# Redesigning a minibinder against a bacterial GCN5-like N-acetyltransferase

The target, a bacterial GCN5-like N-acetyltransferase: MTDDICIEWQVCGFEELTPGLLYELLKLRVDVFVVEQACAYPELDGKDQLADTRHLIGRVQDGSLAAYARILAPGVRFSDISFGRVVVAPLYRKKGLGHLLMKQILAAAGQLWPGCHITISAQTYLTAFYRSHGFVPVSDSYPEDGIDHIDMTHNPV

The starting minibinder, 91 residues long: QNYVILAIGGHRFKIDIDAWENGDKSEMEKTIQKMKDYLENHDFSKFSKEELEETKKDVKEAVKALEAVMNGEVSLEEVLVDHIFFGPRRQ

Predicted structure:
């Protein structure tokens, strides 16, 4: 329950991002996934500028970026819809935004590609979290970047 | 080697997922003690007043949350989702 925080959600294609907003979301991703988690990898992977990629952006009232996810069209990573780069900004942690972000991702995916399944490569330690949002495991566990992952699917939204 | 990093005030605290899931509480105890040692012994002279207050609050809240995990009051997953949530990174 996020009693004191109101998030404005928007879904943008790459060409709809201003340079400032693009820089801000990339900085959030790099600061968390590469710097905070001490995991070196090419975070900018060429998928941000694909025509059908969607950037789901959550901002608080003062315009600060609070939550983000990248949604990939069917066929880009899996034959299904996929998403990743799922992150809540450090300043806005401990407010339930992870669950709210997941609900927004599912709503956006269902609107963008009706009738399509969603598949993700999820960290295994978040299996119960993704199950609580309707995902089910469909692979064996495998390592990626030193962390065990499992593929999970969600029926069309 | 499944682990997650909880970063507060520029300091990193490693949470050993494998140890916890295998029933080895000693690694979590060590992490909690490192957080307490950080509060007592770290040189905060470069922090602004606001940074210092926020950092100490965040470390104390993390200690409380992880102690609740040690006591069986909440799951480690619930604490991780609340305190450092991030999902799939390579998609």
């Amino acid at each position: 329950m996020t009693d004191d925080i109101c998030i404005e959600w928007q879904v943008c294609g790459f060409e709809e991002l201003t340079p400032g907003l693009l820089y801000e979301l990339l900085k959030l991703r790099v600061d968390v996934f590469v710097v905070e988690q001490a995991c070196a990898y090419p975070e900018l992977d060429g998928k941000d500028q694909l025509a059908d990629t969607r950037h789901l952006i959550g901002r608080v009232q003062d315009g600060s970026l609070a939550a983000y996810a990248r949604i990939l069209a069917p066929g880009v990573r899996f034959s299904d819809i996929s998403f990743g780069r799922v992150v809540v900004a450090p300043l806005y942690r401990k407010k339930g935004l992870g669950h709210l972000l997941m609900k927004q991702i599912l709503a956006a995916a269902g609107q963008l590609w009706p009738g399509c399944h969603i598949t993700i490569s999820a960290q295994t330690y978040l299996t119960a979290f993704y199950r609580s949002h309707g995902f089910v495991p469909v692979s064996d566990s495998y390592p990626e970047d030193g962390i065990d992952h499992i593929d999970m699917t969600h029926n069309p939204v | 080697q499944n682990y997650v990093i909880l970063a507060i005030g520029g300091h990193r605290f490693k949470i050993d997922i494998d140890a916890w899931e295998n029933g080895d509480k000693s690694e979590m105890e060590k992490t909690i003690q490192k957080m307490k040692d950080y509060l007592e012994n770290h040189d905060f002279s470069k922090f602004s007043k606001e940074e210092l207050e926020e950092t100490k609050k965040d470390v104390k809240e993390a200690v409380k949350a992880l102690e609740a995990v040690m006591n069986g009051e909440v799951s480690l997953e619930e604490v991780l989702v609340d305190h450092i949530f991030f999902g799939p990174r390579r998609q």

The site centres on a largely hydrophobic cleft, with target V32, F33 and Q37 on one side and V86, G98 and F129 on the other. The binder's C-terminal loop, residues 84 to 91, runs through it towards target R77 and S121. The binder's third and fourth helices meet the target loop around K94, while its N-terminal region lies against target E36, Q37, Y125 and D148.

All structures and outcomes here come from comparing computed models, and none has been measured.

## 1. I17V, D82S, F85M and Q91L

With I17V, D82S, F85M and Q91L, the design is expected to be a much weaker binder than the start. Binder F85 rests against target V86, G98 and F129, whereas methionine only grazes V87 and R93. Leucine at binder 91 finds nonpolar neighbours but gives up glutamine's hydrogen bonds to target S82, G84 and S121. Both losses plausibly matter, though the four changes cannot be separated.

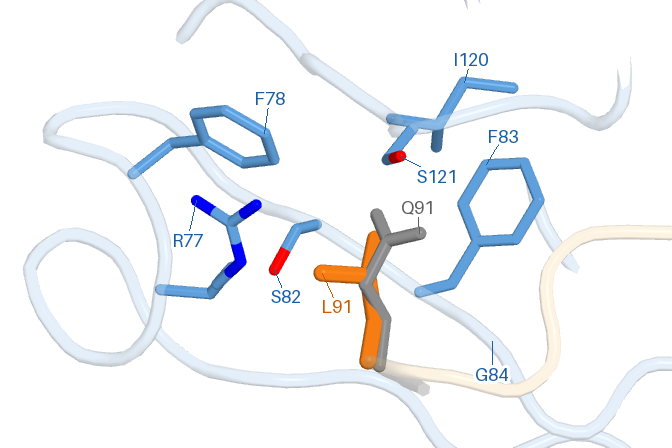
Q91L among target R77, S82, I120 and S121, with the old side chain gray, the new one orange and target residues blue. Throughout, dashed lines are the polar contacts of just the one model drawn; the text goes by what most predictions agree on, which may be fewer bonds.

## 2. N2M, I5L, F85I and Q91K

Combining N2M, I5L, F85I and Q91K makes the modelled interface deteriorate sharply against the start. Binder M2 lacks asparagine's hydrogen bonds to target D148, and binder K91 leaves glutamine's polar network for a glancing contact with target D145. Isoleucine at 85 crosses to target V32 and F33, which binder F86 loses. The whole pose shifts, so no single change can be blamed.

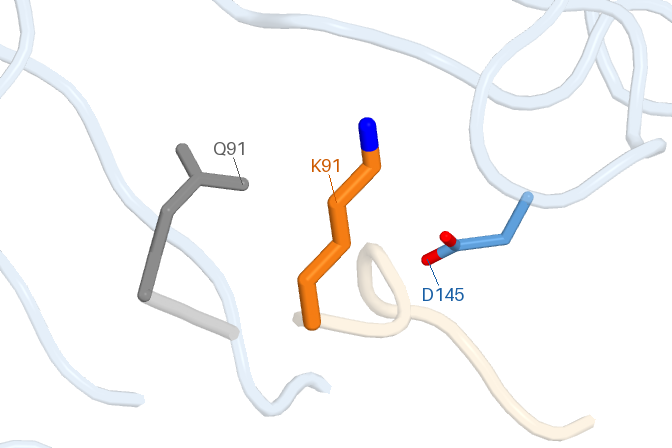
Q91K near target D145, with the old binder laid onto the new pose.

## 3. E61W, F85M, F86Y and R90Y

The changes E61W, F85M, F86Y and R90Y give a design expected to bind much more weakly than the start. Binder positions 61 and 90 lose their salt bridges to target K94 and D145, respectively. In the cleft, methionine makes only marginal contact, and tyrosine lies against target V86, leaving the V32, F33 and Q37 side. Charge pairing and hydrophobic burial both appear to suffer.

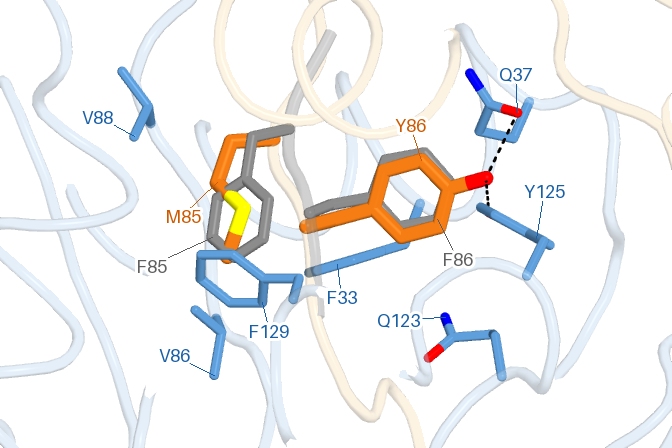
F86Y and F85M with target F33, Q37, V86 and F129.

## 4. F85M

With F85M alone, the modelled interface deteriorates relative to the start. Methionine keeps the ring's partners, target V86, G98 and F129, and even adds contact and a backbone hydrogen bond with V88. The cost may lie further along the loop, where binder F86 loses target V87 and binder P88 loses target Y130.

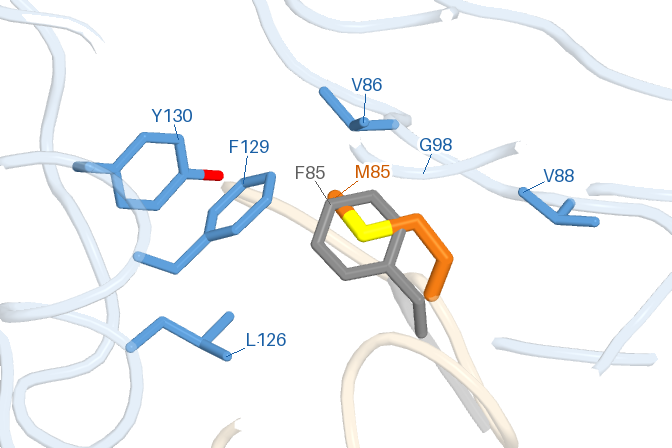
F85M beside target V86, V88, G98 and F129.

## 5. R89K

R89K is expected to make a weaker binder than the start. Lysine keeps the charge, the contact with target Y41 and the backbone hydrogen bond to R85, but trades target F33 for Q37. Meanwhile, binder F85 moves from target V86 and G98 towards V32 and Q37. Arginine's longer, flat-ended side chain may help hold the loop in place.

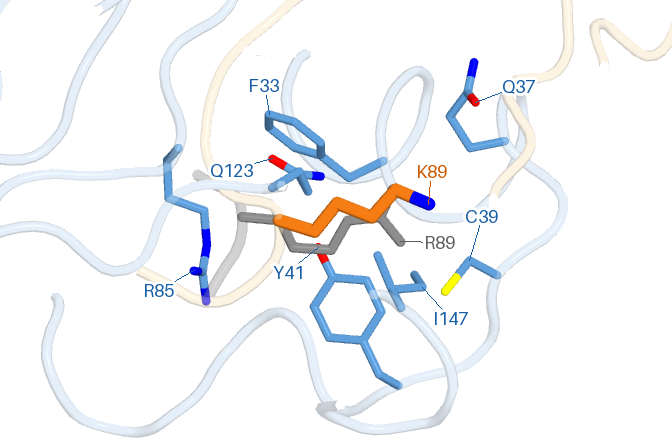
R89K with target F33, Q37, Y41 and R85.

## 6. V4T, H83F, F85P and F86L

With V4T, H83F, F85P and F86L, the modelled interface improves on the start. Binder positions 85 and 86 swap sides: proline takes over target V32, F33 and Q37, while leucine settles against V86, G98, L126 and F129. Leucine's backbone also hydrogen-bonds to target V86 and Y130, an arrangement that a rigid proline next door may favor.

Binder T4 keeps valine's contact with target Y125 and adds a hydrogen bond to Q37, and the backbone of binder F83 gains one to target R93. The credit belongs to the group, and all four changes are carried forward in the best design so far.

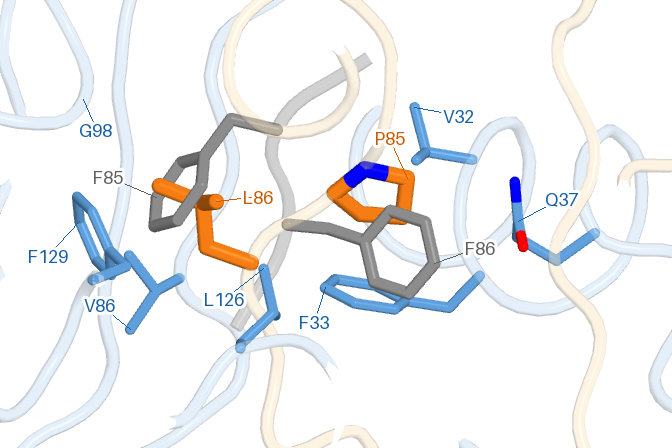
F86L and F85P among target V32, F33, Q37, V86 and F129.

## 7. Q1N, D82E, L86Y and R89F

Adding Q1N, D82E, L86Y and R89F to design 6 is expected to give a much weaker binder. Tyrosine at 86 stays in the cleft but lacks leucine's backbone hydrogen bonds. Phenylalanine at 89 merely brushes target R85, where arginine engaged F33, C39, Y41 and R85. Binder N1 and E82 make only faint contacts. The disturbed C-terminal loop is a likely cause.

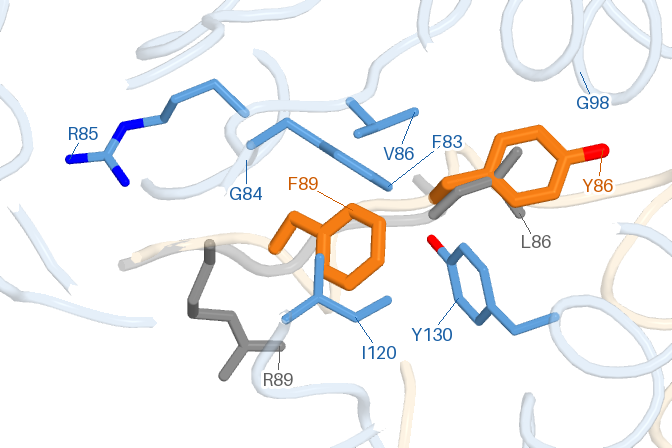
L86Y and R89F with target R85, V86, G98 and Y130.

## 8. N2V

The single change N2V makes the modelled interface deteriorate greatly compared with design 6. Asparagine hydrogen-bonds to both the side chain and backbone of target D148. Valine touches target D148 and Y125, but its side chain cannot form such bonds, and binder T4 also loses its bond to target Q37. A polar side chain here seems to anchor the N-terminal strand.

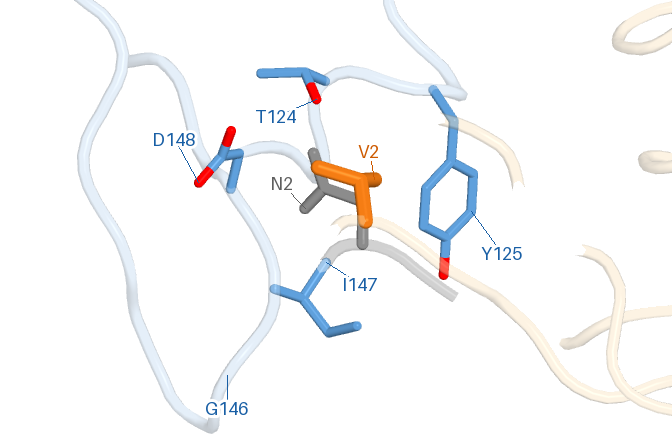
N2V near target Y125, I147 and D148.

## 9. N2L, T4R, A7K and R90D

A design carrying N2L, T4R, A7K and R90D is expected to be a far weaker binder than design 6. It cannot be placed reliably on the target, so its new contacts are unknown. The changes remove the asparagine that bonds to target D148 and put long cations where small residues met target Q37 and E36. They also replace the salt-bridge partner of target D145 with a like charge. Any of these could contribute.

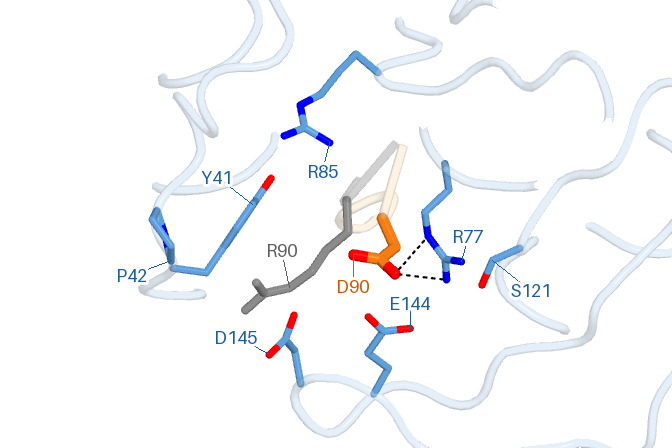
R90D with target Y41, E144 and D145.

## 10. Q1S

Q1S leaves the modelled interface about the same, and design 6 is retained. The backbone hydrogen bond from binder position 1 to target G146 fades to a light touch. Binder N2 exchanges its bond to the target D148 side chain for one to T124, and binder T4 gains one to target Y125. These trades appear to balance.

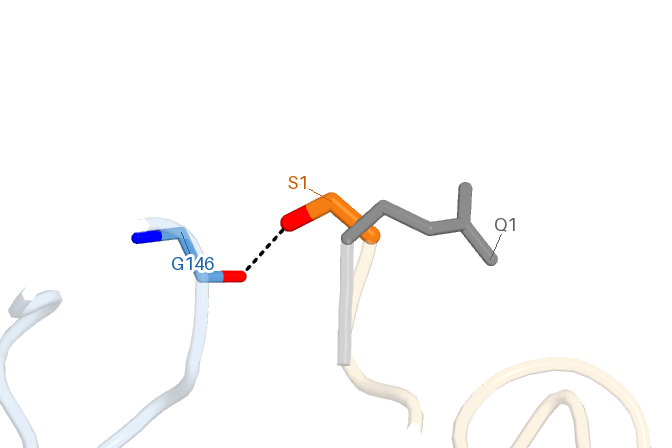
Q1S beside target G146.

## 11. R12V, D58E, P88T and R90Y

Under R12V, D58E, P88T and R90Y, the modelled interface deteriorates severely from design 6. No dependable binding arrangement emerges, so only the old contacts can be read. The two arginines supplied hydrogen bonds to the backbone of target V35 and E36 and a salt bridge to D145. Binder D58 paired with target K94, and binder P88 sat against target I120 and S121. Which change matters most is unresolved.

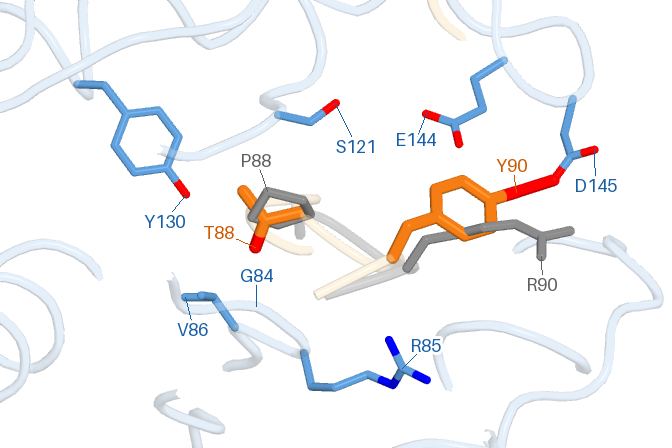
P88T and R90Y with target R85, S121, E144 and D145.

## 12. R12Y

R12Y by itself is expected to yield a much weaker binder than design 6. Tyrosine leans on target E36 but loses arginine's hydrogen bonds to the V35 and E36 backbone, along with its contact with A38. A target helix ends here, and its exposed carbonyls probably suit a positively charged donor much better than an aromatic ring.

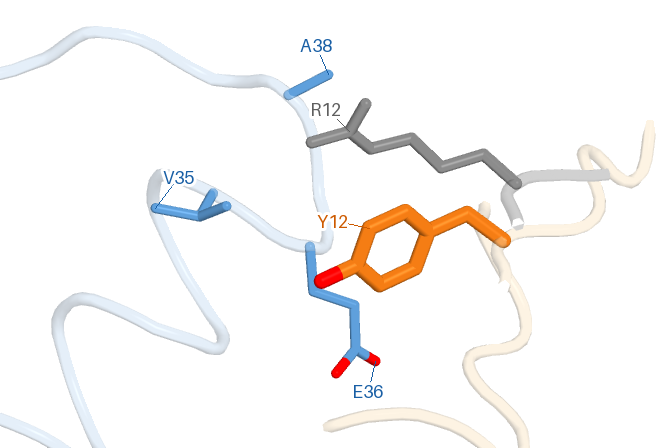
R12Y beside target V35, E36 and A38.

## 13. T31D, P85F, L86F and Q91D

When T31D, P85F, L86F and Q91D enter design 6, the modelled interface deteriorates. The restored phenylalanines return to their original sides of the cleft, and position 86 loses its backbone hydrogen bonds. Aspartate at 91 gains a salt bridge to target R77 but drops the bonds to S82 and S121. Binder position 31 has no consistent target contact in either form, so the loop changes are the likelier cause.

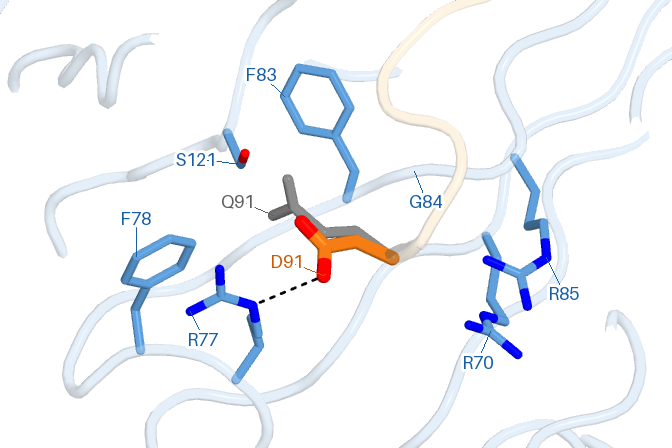
Q91D among target R70, R77 and S121.

## 14. D82E

D82E alone is expected to produce a stronger binder than design 6. Aspartate simply rests against target K94, whereas glutamate hydrogen-bonds to the backbone of K94, K95 and G96 and recovers a main-chain bond to K94. The extra methylene probably lets the carboxylate reach that loop's amide groups. The same change made little contact in design 7, suggesting that its benefit depends on the surrounding residues. It is carried forward in the best design so far.

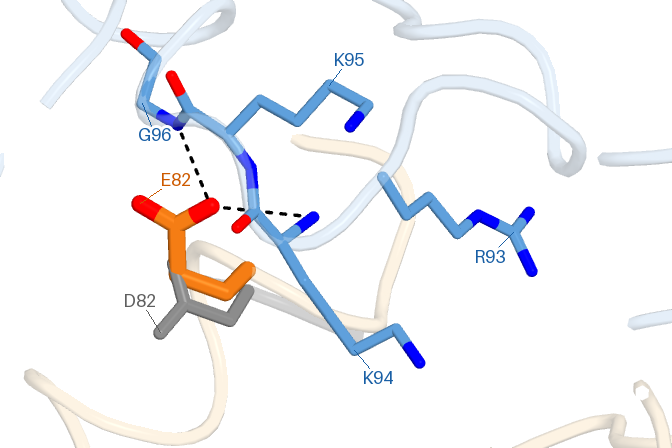
D82E at target R93, K94, K95 and G96.

## 15. D58H

With D58H, the modelled interface deteriorates sharply from design 14. Aspartate forms a salt bridge with target K94, while the mostly neutral histidine only skims target P90 and K94. Binder E61 draws against that lysine but apparently cannot compensate. The more distant bond from binder T4 to target Q37 also disappears.

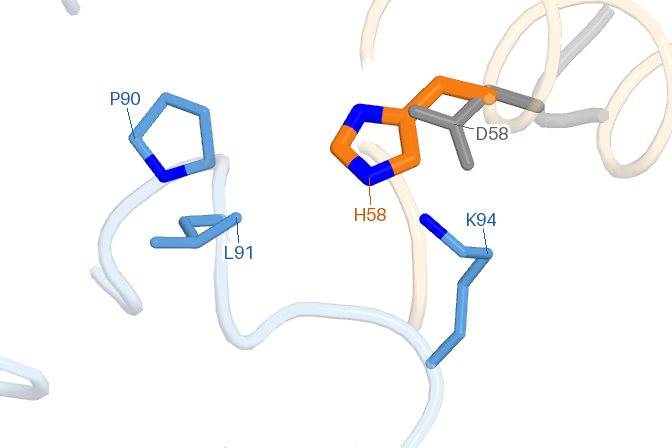
D58H near target P90, L91 and K94.

## 16. I84L

The isomeric change I84L is expected to give a much weaker binder than design 14. Leucine actually makes fuller contact with target Y125, so local packing does not explain the result. Elsewhere, binder N2 and T4 lose hydrogen bonds to target D148 and Q37, binder Y3 leaves target I147, and binder D18 approaches the like-charged target D148. The altered branching may displace the N-terminal region, at a cost that a new salt bridge from binder R89 to target D145 does not repay.

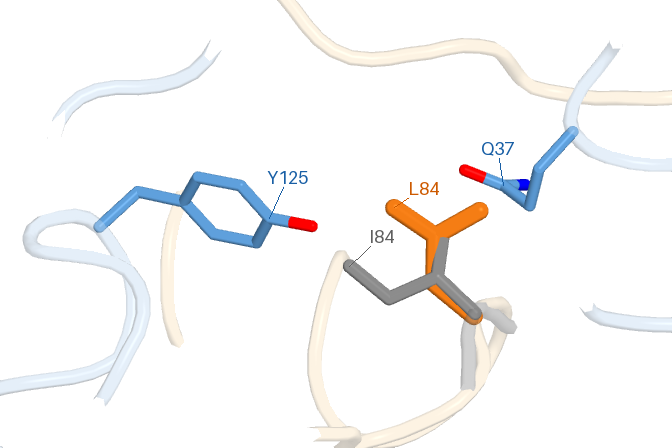
I84L with target Q37 and Y125.

## The final design

Design 14 is the best overall. It carries V4T, D82E, H83F, F85P and F86L and is expected to be a much stronger binder than the start.

Its sequence: QNYTILAIGGHRFKIDIDAWENGDKSEMEKTIQKMKDYLENHDFSKFSKEELEETKKDVKEAVKALEAVMNGEVSLEEVLVEFIPLGPRRQ

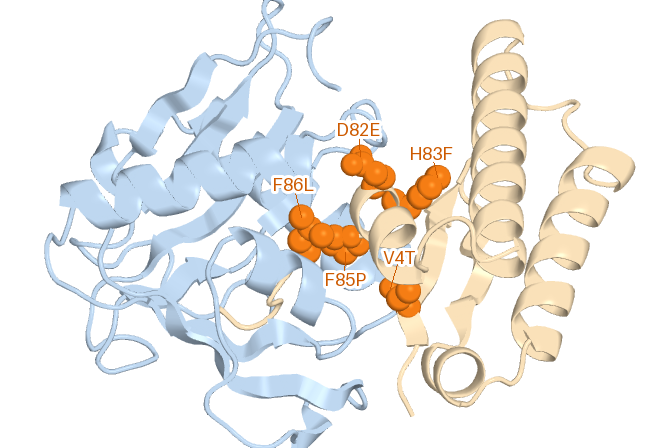
The whole final complex, with the target pale blue, the binder pale orange and side chains that differ from the start as orange spheres.

## What this target wants from a binder

The predictions favor a loop that fills the hydrophobic cleft while hydrogen-bonding to the backbone of target R85 and V86. In the best arrangement, binder P85 faces target V32 and F33, and binder L86 faces target V86 and F129, although that pair was never tested apart from other changes. Arginine is preferred to lysine at binder 89. Binder R90, paired with target D145, and binder Q91, bonded to target S82 and S121, look worth keeping, on the evidence of combined changes only.

Around the cleft, the models favor polar side chains of suitable reach. The target K94 loop takes acids: binder D58 and E61 for the lysine's charge, and E82 for the backbone. Binder position 12 calls for arginine at the target helix end, and position 2 for asparagine near target D148, while threonine at 4 offers a bond to target Q37. Binder position 1 tolerates serine.

The predictions argue against replacing these polar anchors with hydrophobic or aromatic residues, and against assuming that a conservative change is harmless. Even leucine for isoleucine at binder 84 adds local contact while the modelled interface as a whole deteriorates greatly.